# Engineering a nanobody against a putative transcriptional regulator from Methanomicrobiales

The target, a putative transcriptional regulator: MADESDYDHLCVCCLRGIMPTIARKWTICIVWELGRRPSMRFKDIMKDCGEISPKSLADVLKELSDTGLIERISYDEVPPRVEYHLTEHGRELREALGPMMKWAKRHNHLYMSYRKPGFARAPDL

The starting nanobody, numbered sequentially rather than by an antibody scheme: QLQLVESGGGLVQAGGSMRLSCAASRNISHILAGWHRQAPGKQRELVAKIYYDLIEYADSVKGRFTISRDNTKNTVYLQMNSLKVEDTAVYYCAAPRSLNGLVYWGQGTQVTVSS

In silico complex, binder last:
Amino acid sequence: MADESDYDHLCVCCLRGIMPTIARKWTICIVWELGRRPSMRFKDIMKDCGEISPKSLADVLKELSDTGLIERISYDEVPPRVEYHLTEHGRELREALGPMMKWAKRHNHLYMSYRKPGFARAPDL
Amino acid sequence: QLQLVESGGGLVQAGGSMRLSCAASRNISHILAGWHRQAPGKQRELVAKIYYDLIEYADSVKGRFTISRDNTKNTVYLQMNSLKVEDTAVYYCAAPRSLNGLVYWGQGTQVTVSS
Repeated sequence: MADESDYDHLCVCCLRGIMPTIARKWTICIVWELGRRPSMRFKDIMKDCGEISPKSLADVLKELSDTGLIERISYDEVPPRVEYHLTEHGRELREALGPMMKWAKRHNHLYMSYRKPGFARAPDL
Repeated sequence: QLQLVESGGGLVQAGGSMRLSCAASRNISHILAGWHRQAPGKQRELVAKIYYDLIEYADSVKGRFTISRDNTKNTVYLQMNSLKVEDTAVYYCAAPRSLNGLVYWGQGTQVTVSS
């Protein structure tokens, strides 16, 4: 039986390899949304993530591909159609994000309040 | 090399049902797979795709078609119910190559729906 004590032997050093990727502003959003559908086009990812710019999305997708979390598929259509999907490794990461997403859902109202004009004292992101 | 062979097509009356099969030459349990179709004079279009437990359908077939996979047989299926004349097309199975993400297509199977 696993419980919270199973995490006590883990240190932050476990994140050394992946931290530069998962610390990017949009990584978690993109990984989460990609796991909702078998595959997605660039424009669909951008729509689902909302405020991301095309340049930021392209940069994150390249890094996610380079690190083996997603795969780019090119269909030989006219015009060519490109889609992205999570790899097995990316699906494992998404599963690990589940508890964090549940926590965020419960507390979203609080953190949205901190972001309102006149309440923002957090560093700009 | 991945090889894909579609079967199960033929002539069917409108309102009828038909099941297409796509047999793969190797294990495709971890690979995105899909069905596409090309009607006379039209471009090839997505019908359905499946990746692990994730499934997506074209709006035109939702509620009528069901994609499924049998990993023990390396086969992807398309169950087509409530068929319409506009479903008449050559149906293709597709899966990406393991390198560079290019897609393999099967030879296609003709589905003809008569009124």

Every structure and binding outcome here comes from a computed prediction of the interface, not from a measurement.

## CDR2 and the surface around target Pro38

Design 1 makes Tyr51→Phe + Val103→Ile, in CDR2 and CDR3, and is predicted to bind far more weakly than the starting nanobody, which remains the incumbent, or best design so far. Tyr51 lies against target Pro38, His85, Leu86 and Arg91, and hydrogen-bonds to His85 and the Leu86 backbone. Phenylalanine keeps the ring but lacks the hydroxyl, while isoleucine adds bulk where Val103 meets target Tyr75. The variant cannot be placed reliably on the target, and either mutation could be responsible.

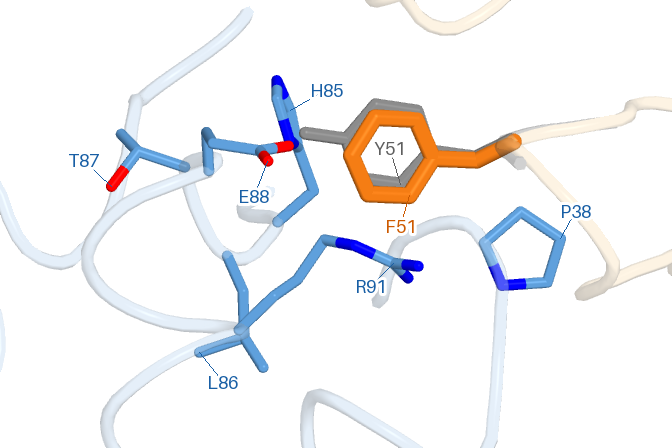
Tyr51→Phe laid onto the incumbent's pose, with the old side chain gray, the new one orange and target residues including Pro38, His85, Leu86 and Arg91 blue. These views use one predicted model apiece and draw its polar contacts as dashes; only those that persist from model to model count as bonds in the text.

Design 2, Ile55→Val + Glu56→Val in CDR2, is also predicted to bind far more weakly. Ile55 only grazes target Pro38, but Glu56 rests against that proline and forms a salt bridge with target Arg37. Valine cannot supply the charge, and no dependable binding geometry emerges. The lost salt bridge is the likelier cause, although the mutations are not separated.

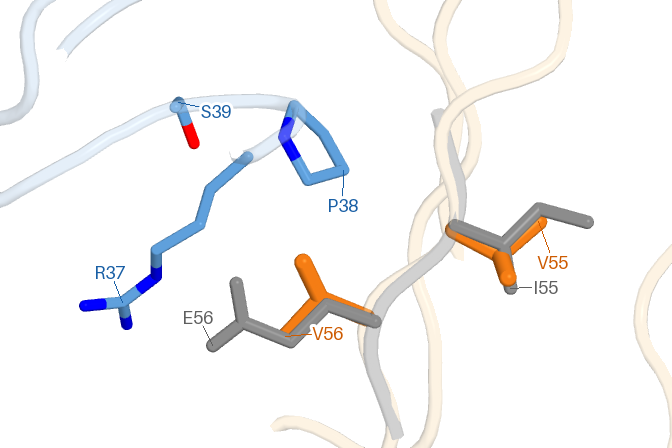
Ile55→Val + Glu56→Val laid onto the incumbent's pose, beside target Arg37, Pro38 and Ser39.

Design 3 combines Tyr51→Phe + Ile55→Leu, and predicted binding is again far weaker. The model finds no convincing complex, even though the change at position 55 merely reshapes a side chain at the fringe of the interface. Designs 1 and 3 share the loss of the Tyr51 hydroxyl, which suggests that its hydrogen bonds help anchor the nanobody.

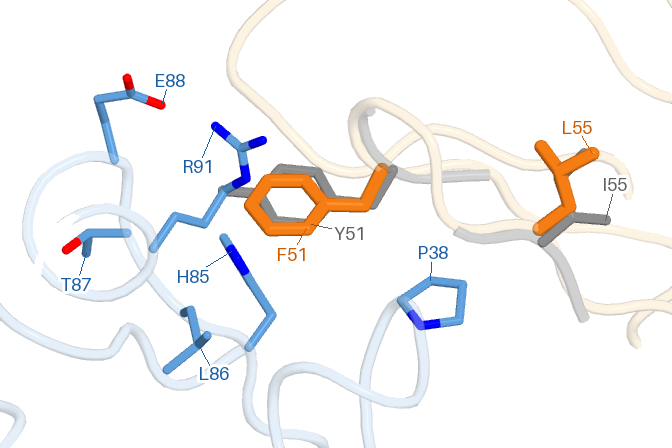
Tyr51→Phe + Ile55→Leu, with target Pro38, His85, Leu86 and Arg91.

## CDR1, CDR3 and the target's strand edge

Design 4 introduces His30→Lys + Val103→Ala and is predicted to bind more tightly. In CDR1, His30 has no lasting partner, whereas the longer, positively charged lysine makes a salt bridge with target Glu88. In CDR3, Ala103 keeps the contact with target Tyr75 and gains a main-chain hydrogen bond to the backbone of target Ser74, perhaps because a smaller side chain lets the backbones approach. An unfavorable closeness between binder Lys49 and target Arg81 also disappears. The credit cannot be divided, and both mutations pass into the new incumbent.

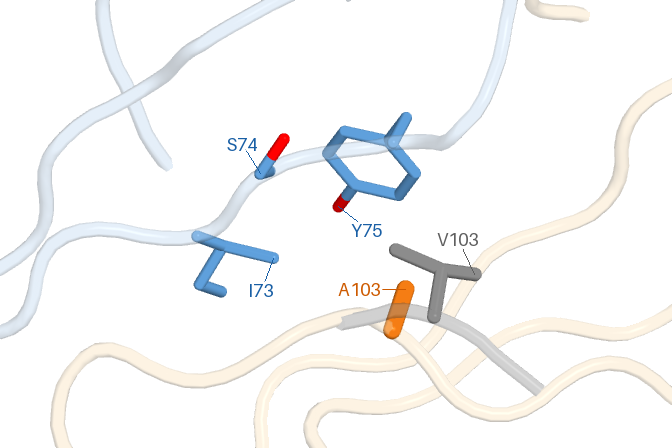
Val103→Ala beside target Ile73, Ser74 and Tyr75.

With Leu99→Gly + Leu102→Arg in CDR3, design 5 is predicted to bind more tightly still. Leu99 leans on target Glu71, and glycine replaces that contact with a hydrogen bond from its backbone. Leu102 lies against target Ser74, whereas arginine pairs with target Asp76. Polar interactions plausibly suit this acidic stretch better than leucines do.

Elsewhere, binder Ala94 meets target Tyr75 and binder Asn100 settles against target Arg72. Against this, binder Leu32 leaves target Ile73, and target Arg81 loses its hydrogen bond with binder His36 and again lies near binder Lys49. Both mutations are kept, making design 5 the incumbent.

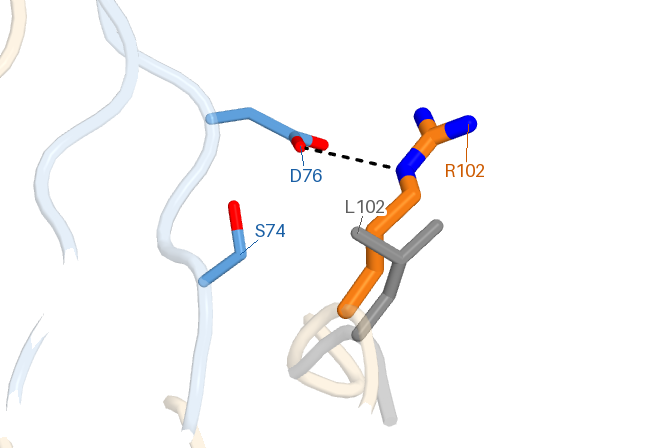
Leu102→Arg with target Ser74 and Asp76.

Design 6 carries Ser98→Pro in CDR3 and is predicted to bind more weakly. Either residue only brushes target Glu71, but the backbone hydrogen bond between binder Gly101 and target Arg72 is lost. Proline restricts the main chain, so it may bend the loop away from a shape that pairs with the target strand.

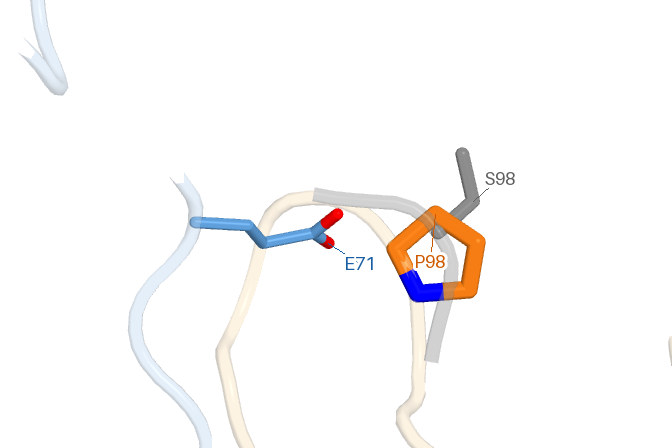
Ser98→Pro near target Glu71.

Design 7, Asn100→Glu + Ala103→Val, leaves predicted binding about the same. Asn100 hydrogen-bonds to target Ser65 and the backbone of target Arg72, while glutamate scarcely reaches target Glu71. Valine retains target Tyr75 but gives up alanine's contacts with Ile73 and Ser74. Binder Ala94, Gly101 and Arg102 lose interactions too. The contacts do not explain why these losses cost so little, and the incumbent stays.

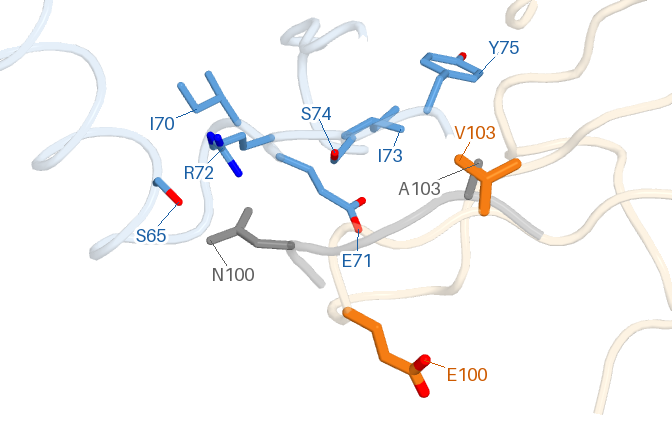
Asn100→Glu + Ala103→Val, with target Ser65 and the stretch from Ile70 to Tyr75.

Design 8 makes Ile31→Ser in CDR1 and is predicted to bind about as tightly as the incumbent. Neither side chain holds a steady contact with the target, which probably accounts for the tolerance. The neighboring Leu32 trades target His85 for target Ser39, and the mutation is not kept.

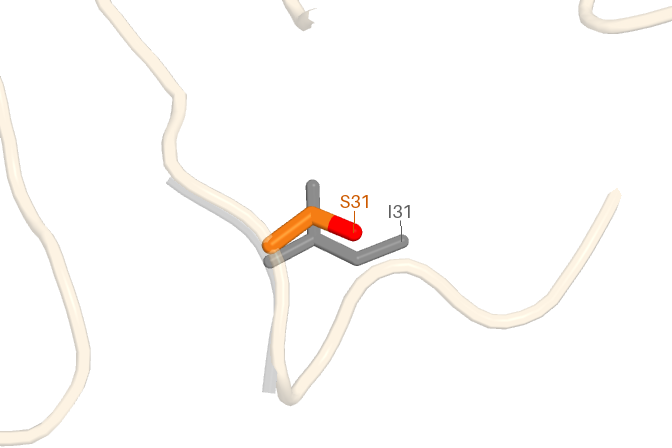
Ile31→Ser, with no target residue close enough to be drawn.

For design 9, Lys30→Tyr + Gly99→Tyr, the prediction is weaker binding. Tyr30 forfeits the salt bridge with target Glu88 and finds no replacement. Tyr99 lies against target Glu71 and hydrogen-bonds to the backbones of target Ser65 and Ile70, but glycine's bond to Glu71 is gone, and binder Asn100 and Gly101 loosen their hold on target Arg72. The new contacts apparently fail to repay the losses.

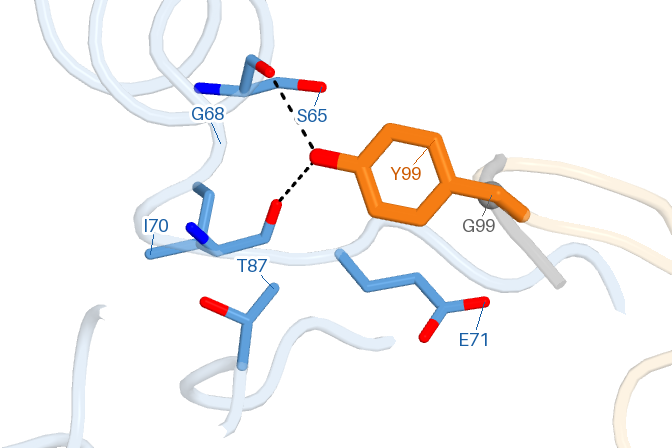
Gly99→Tyr among target Ser65, Ile70 and Glu71.

Design 10 pairs Ile55→Asn + Ala103→Tyr and is predicted to bind more weakly. Position 55 stays at the margin of target Pro38. Tyr103 rests on target Ser74 and Tyr75 but lacks alanine's backbone hydrogen bond to Ser74 and its contact with Ile73. Binder Asn100 also loses its hydrogen bonds, and binder Ala94 parts from target Tyr75. The large ring may displace CDR3, though a contribution from Asn55 cannot be excluded.

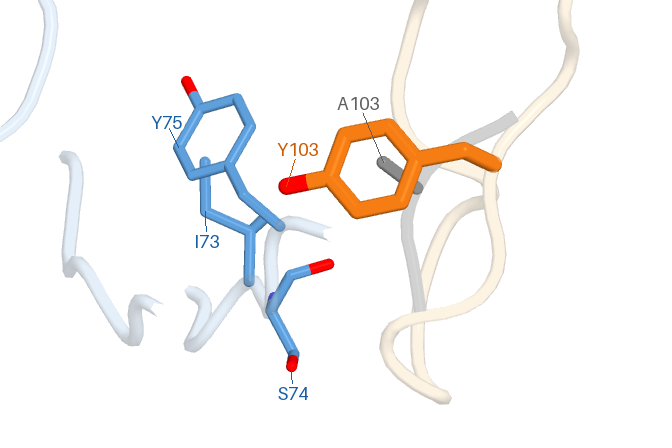
Ala103→Tyr against target Ile73, Ser74 and Tyr75.

## The nonpolar contacts of CDR2

Design 11, Leu54→Arg, shows no clear change in predicted binding. Leu54 lies along target Arg36, Arg37 and Pro38, and arginine preserves these contacts, presumably through its long aliphatic stem. It adds a hydrogen bond to the backbone of target Gly35 but brings its charge close to target Arg94. The effects may cancel, and leucine is retained.

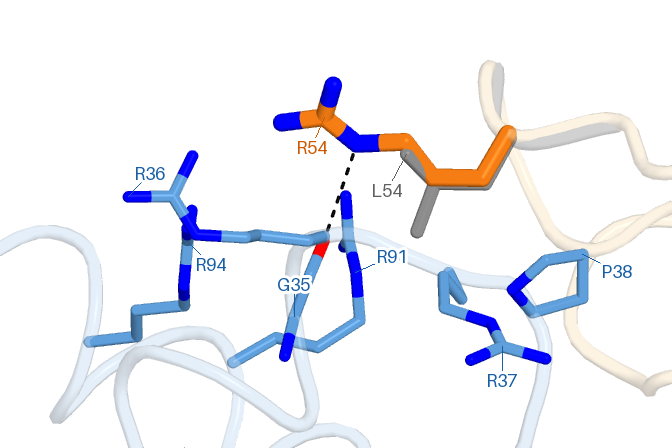
Leu54→Arg with target Gly35, Arg36, Arg37, Pro38 and Arg94.

Design 12 makes Tyr51→Leu + Asn100→His and is predicted to bind more weakly. Leucine still touches target Pro38 and His85, but no longer reaches Leu86 or Arg91 and has no hydroxyl to offer. His100 hydrogen-bonds to target Arg72 but not to Ser65, and nearby CDR3 contacts rearrange. The result fits a preference for tyrosine at position 51 without isolating it, and shows that this version of the nanobody can still dock in the model without the hydroxyl.

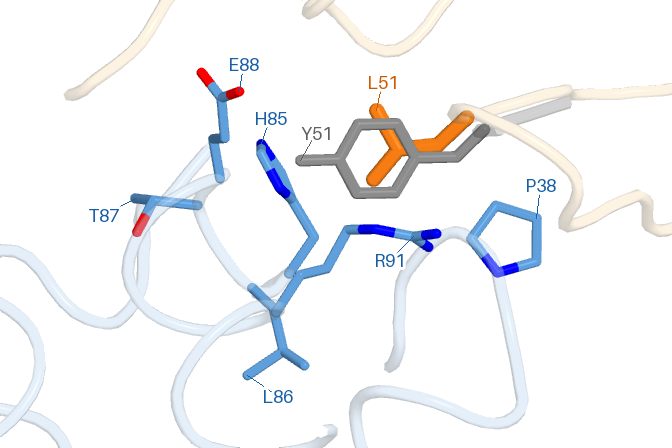
Tyr51→Leu with target Pro38, His85, Leu86 and Arg91.

## Around target Ile73 and Arg91

Design 13, Leu32→Pro + Pro96→Ala in CDR1 and CDR3, is predicted to bind about as well as the incumbent. Position 32 keeps target His85 while exchanging target Pro38 for Ile73. Alanine at 96 sits against target Ile73, as proline does. One set of largely nonpolar contacts gives way to a similar one, and the pair is not adopted.

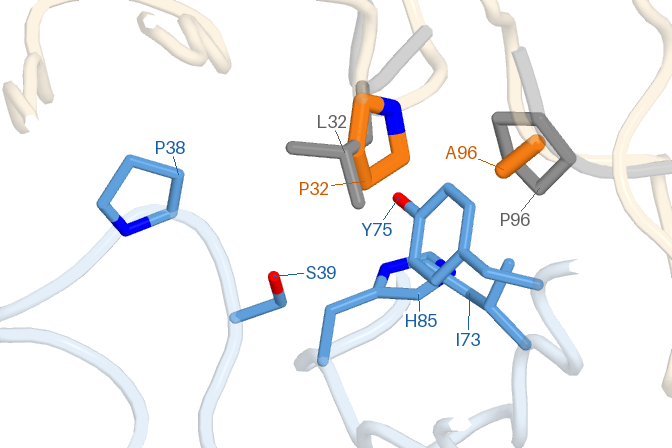
Leu32→Pro + Pro96→Ala, with target Pro38, Ile73 and His85.

Design 14 carries Pro96→Met alone, and predicted binding becomes far weaker. The compact proline ring fits against target Ile73, whereas the methionine variant has no reliable placement. A long, flexible side chain may crowd this spot or alter the loop, but there are no modelled contacts to confirm either idea.

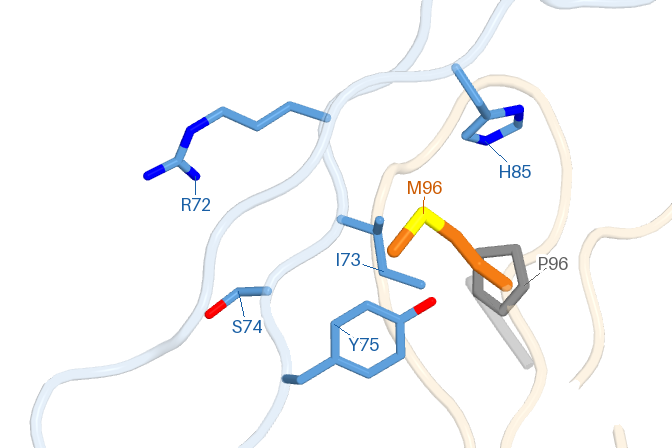
Pro96→Met laid onto the incumbent's pose, near target Ile73, Tyr75 and His85.

Design 15, Asp53→Tyr + Pro96→Asn, is likewise predicted to bind far more weakly. Asp53, in CDR2, only skims target Arg91, while asparagine would put a polar amide beside the hydrophobic target Ile73. That mismatch is a plausible cause, but with no trustworthy complex to inspect, the bulky Tyr53 remains a suspect too.

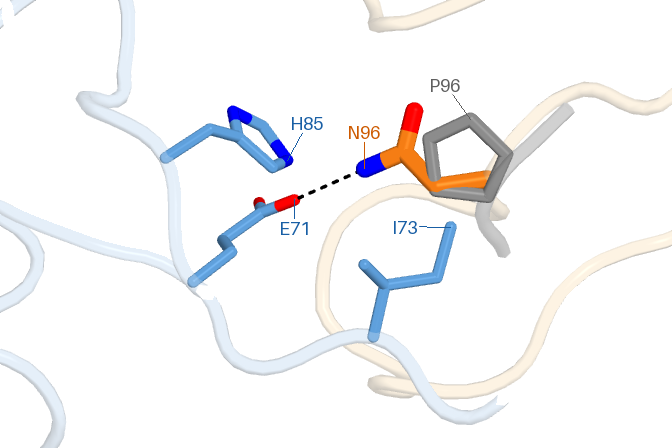
Pro96→Asn with target Glu71, Ile73 and His85.

In design 16, Lys30→His + Pro96→Tyr gives weaker predicted binding. Histidine drops the salt bridge with target Glu88. Tyr96 spans target Ile73 and Tyr75, while binder Ala94 loses Tyr75 and binder Asn100 loses target Ser65. New hydrogen bonds from binder Tyr52 and Ser98 do not appear to compensate. Because tyrosine is accommodated where methionine is not, size alone cannot explain position 96.

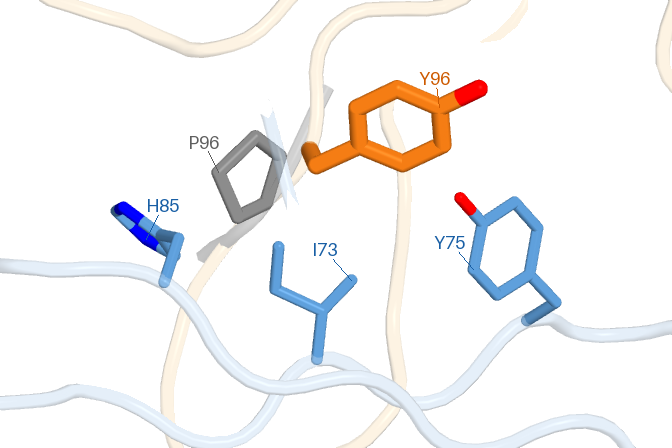
Pro96→Tyr with target Ile73, Tyr75 and His85.

Design 17 combines Asp53→Glu + Asn100→Glu, and predicted binding is essentially unchanged. The extra methylene of Glu53 brings it within salt-bridge range of target Arg91. Glu100, however, abandons the hydrogen bonds to target Ser65 and Arg72, and binder Gly101 loses its bond to Arg72 as well. Gain and loss may balance, or both may be small, and neither mutation is kept.

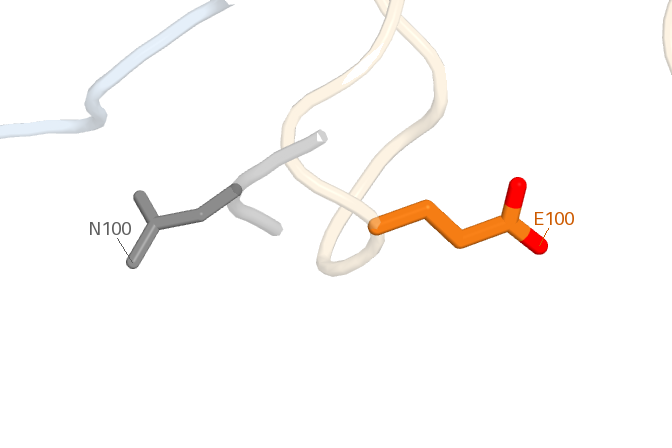
Asn100→Glu, with the old binder laid onto the new pose and no target residue near enough to be drawn.

Design 18, Lys30→Asn + Leu54→Asp, is predicted to bind far more weakly. The short, neutral Asn30 hardly reaches target Glu88. Asp54 gains a salt bridge with target Arg91 and stays against Arg37 and Pro38, but loses target Arg36. The lost Lys30 pairing and the cost of stripping water from a carboxylate may both contribute, so a new salt bridge is no guarantee of improvement.

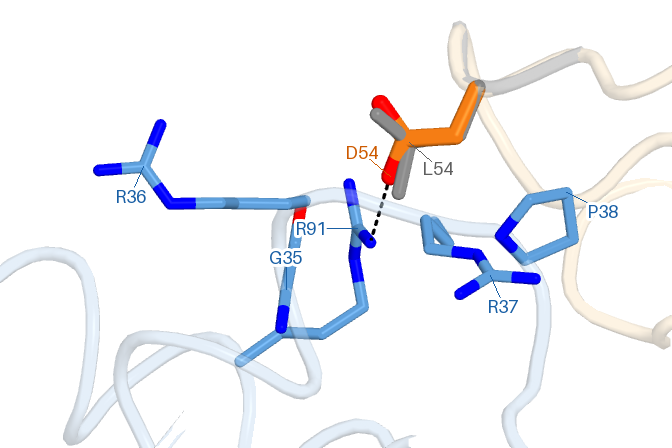
Leu54→Asp among target Arg36, Arg37, Pro38 and Arg91.

Design 19 makes Pro96→Ala alone and is predicted to bind more tightly, becoming the incumbent. Alanine keeps the contact with target Ile73, and binder Leu32 now reaches that residue too. The smaller side chain may let CDR1 and CDR3 close around it together. Comparison with design 13 suggests that Leu32→Pro cancels this benefit.

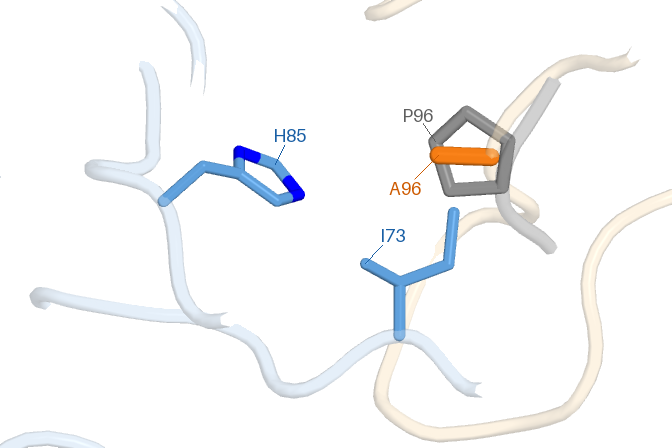
Pro96→Ala beside target Ile73 and His85.

## The whole interface

Design 19 is the best overall, carrying His30→Lys + Pro96→Ala + Leu99→Gly + Leu102→Arg + Val103→Ala. It is predicted to bind far more tightly than the starting nanobody, with a confidently modelled interface.

Its sequence: QLQLVESGGGLVQAGGSMRLSCAASRNISKILAGWHRQAPGKQRELVAKIYYDLIEYADSVKGRFTISRDNTKNTVYLQMNSLKVEDTAVYYCAAARSGNGRAYWGQGTQVTVSS

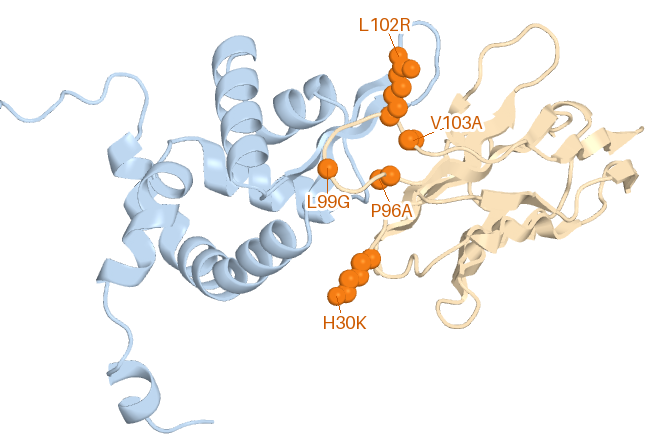
The final complex, with the target pale blue, the binder pale orange and the side chains that differ from the start as orange spheres.

In CDR2, the predictions favor Tyr51, whose hydroxyl reaches the backbone of target Leu86, and Glu56 opposite target Arg37. Position 54 suits a side chain with an aliphatic stretch, leucine or arginine, along the target loop. In CDR1, they favor Lys30 facing target Glu88 and Leu32 among target Pro38, Ile73 and His85. Binder Lys49, which pairs with target Glu83, and Trp105, which rests on target Tyr75, also belong to the interface but are never varied.

In CDR3, the predictions favor small residues that let the backbone follow the target strand from Glu71 to Tyr75: alanine at 96, glycine at 99 and alanine at 103, around the unchanged Gly101. Only Ala96 shows its benefit in isolation. Arg102 accompanies a gain, but its salt bridge is absent from the final model, and Asn100 appears replaceable despite its hydrogen bonds.

The predictions disfavor proline at 98 and methionine at 96. On the less certain evidence of paired mutations, they also disfavor asparagine or tyrosine at 96, tyrosine at 99 or 103, aspartate at 54, and removal of the Tyr51 hydroxyl or of the charges on Lys30 and Glu56.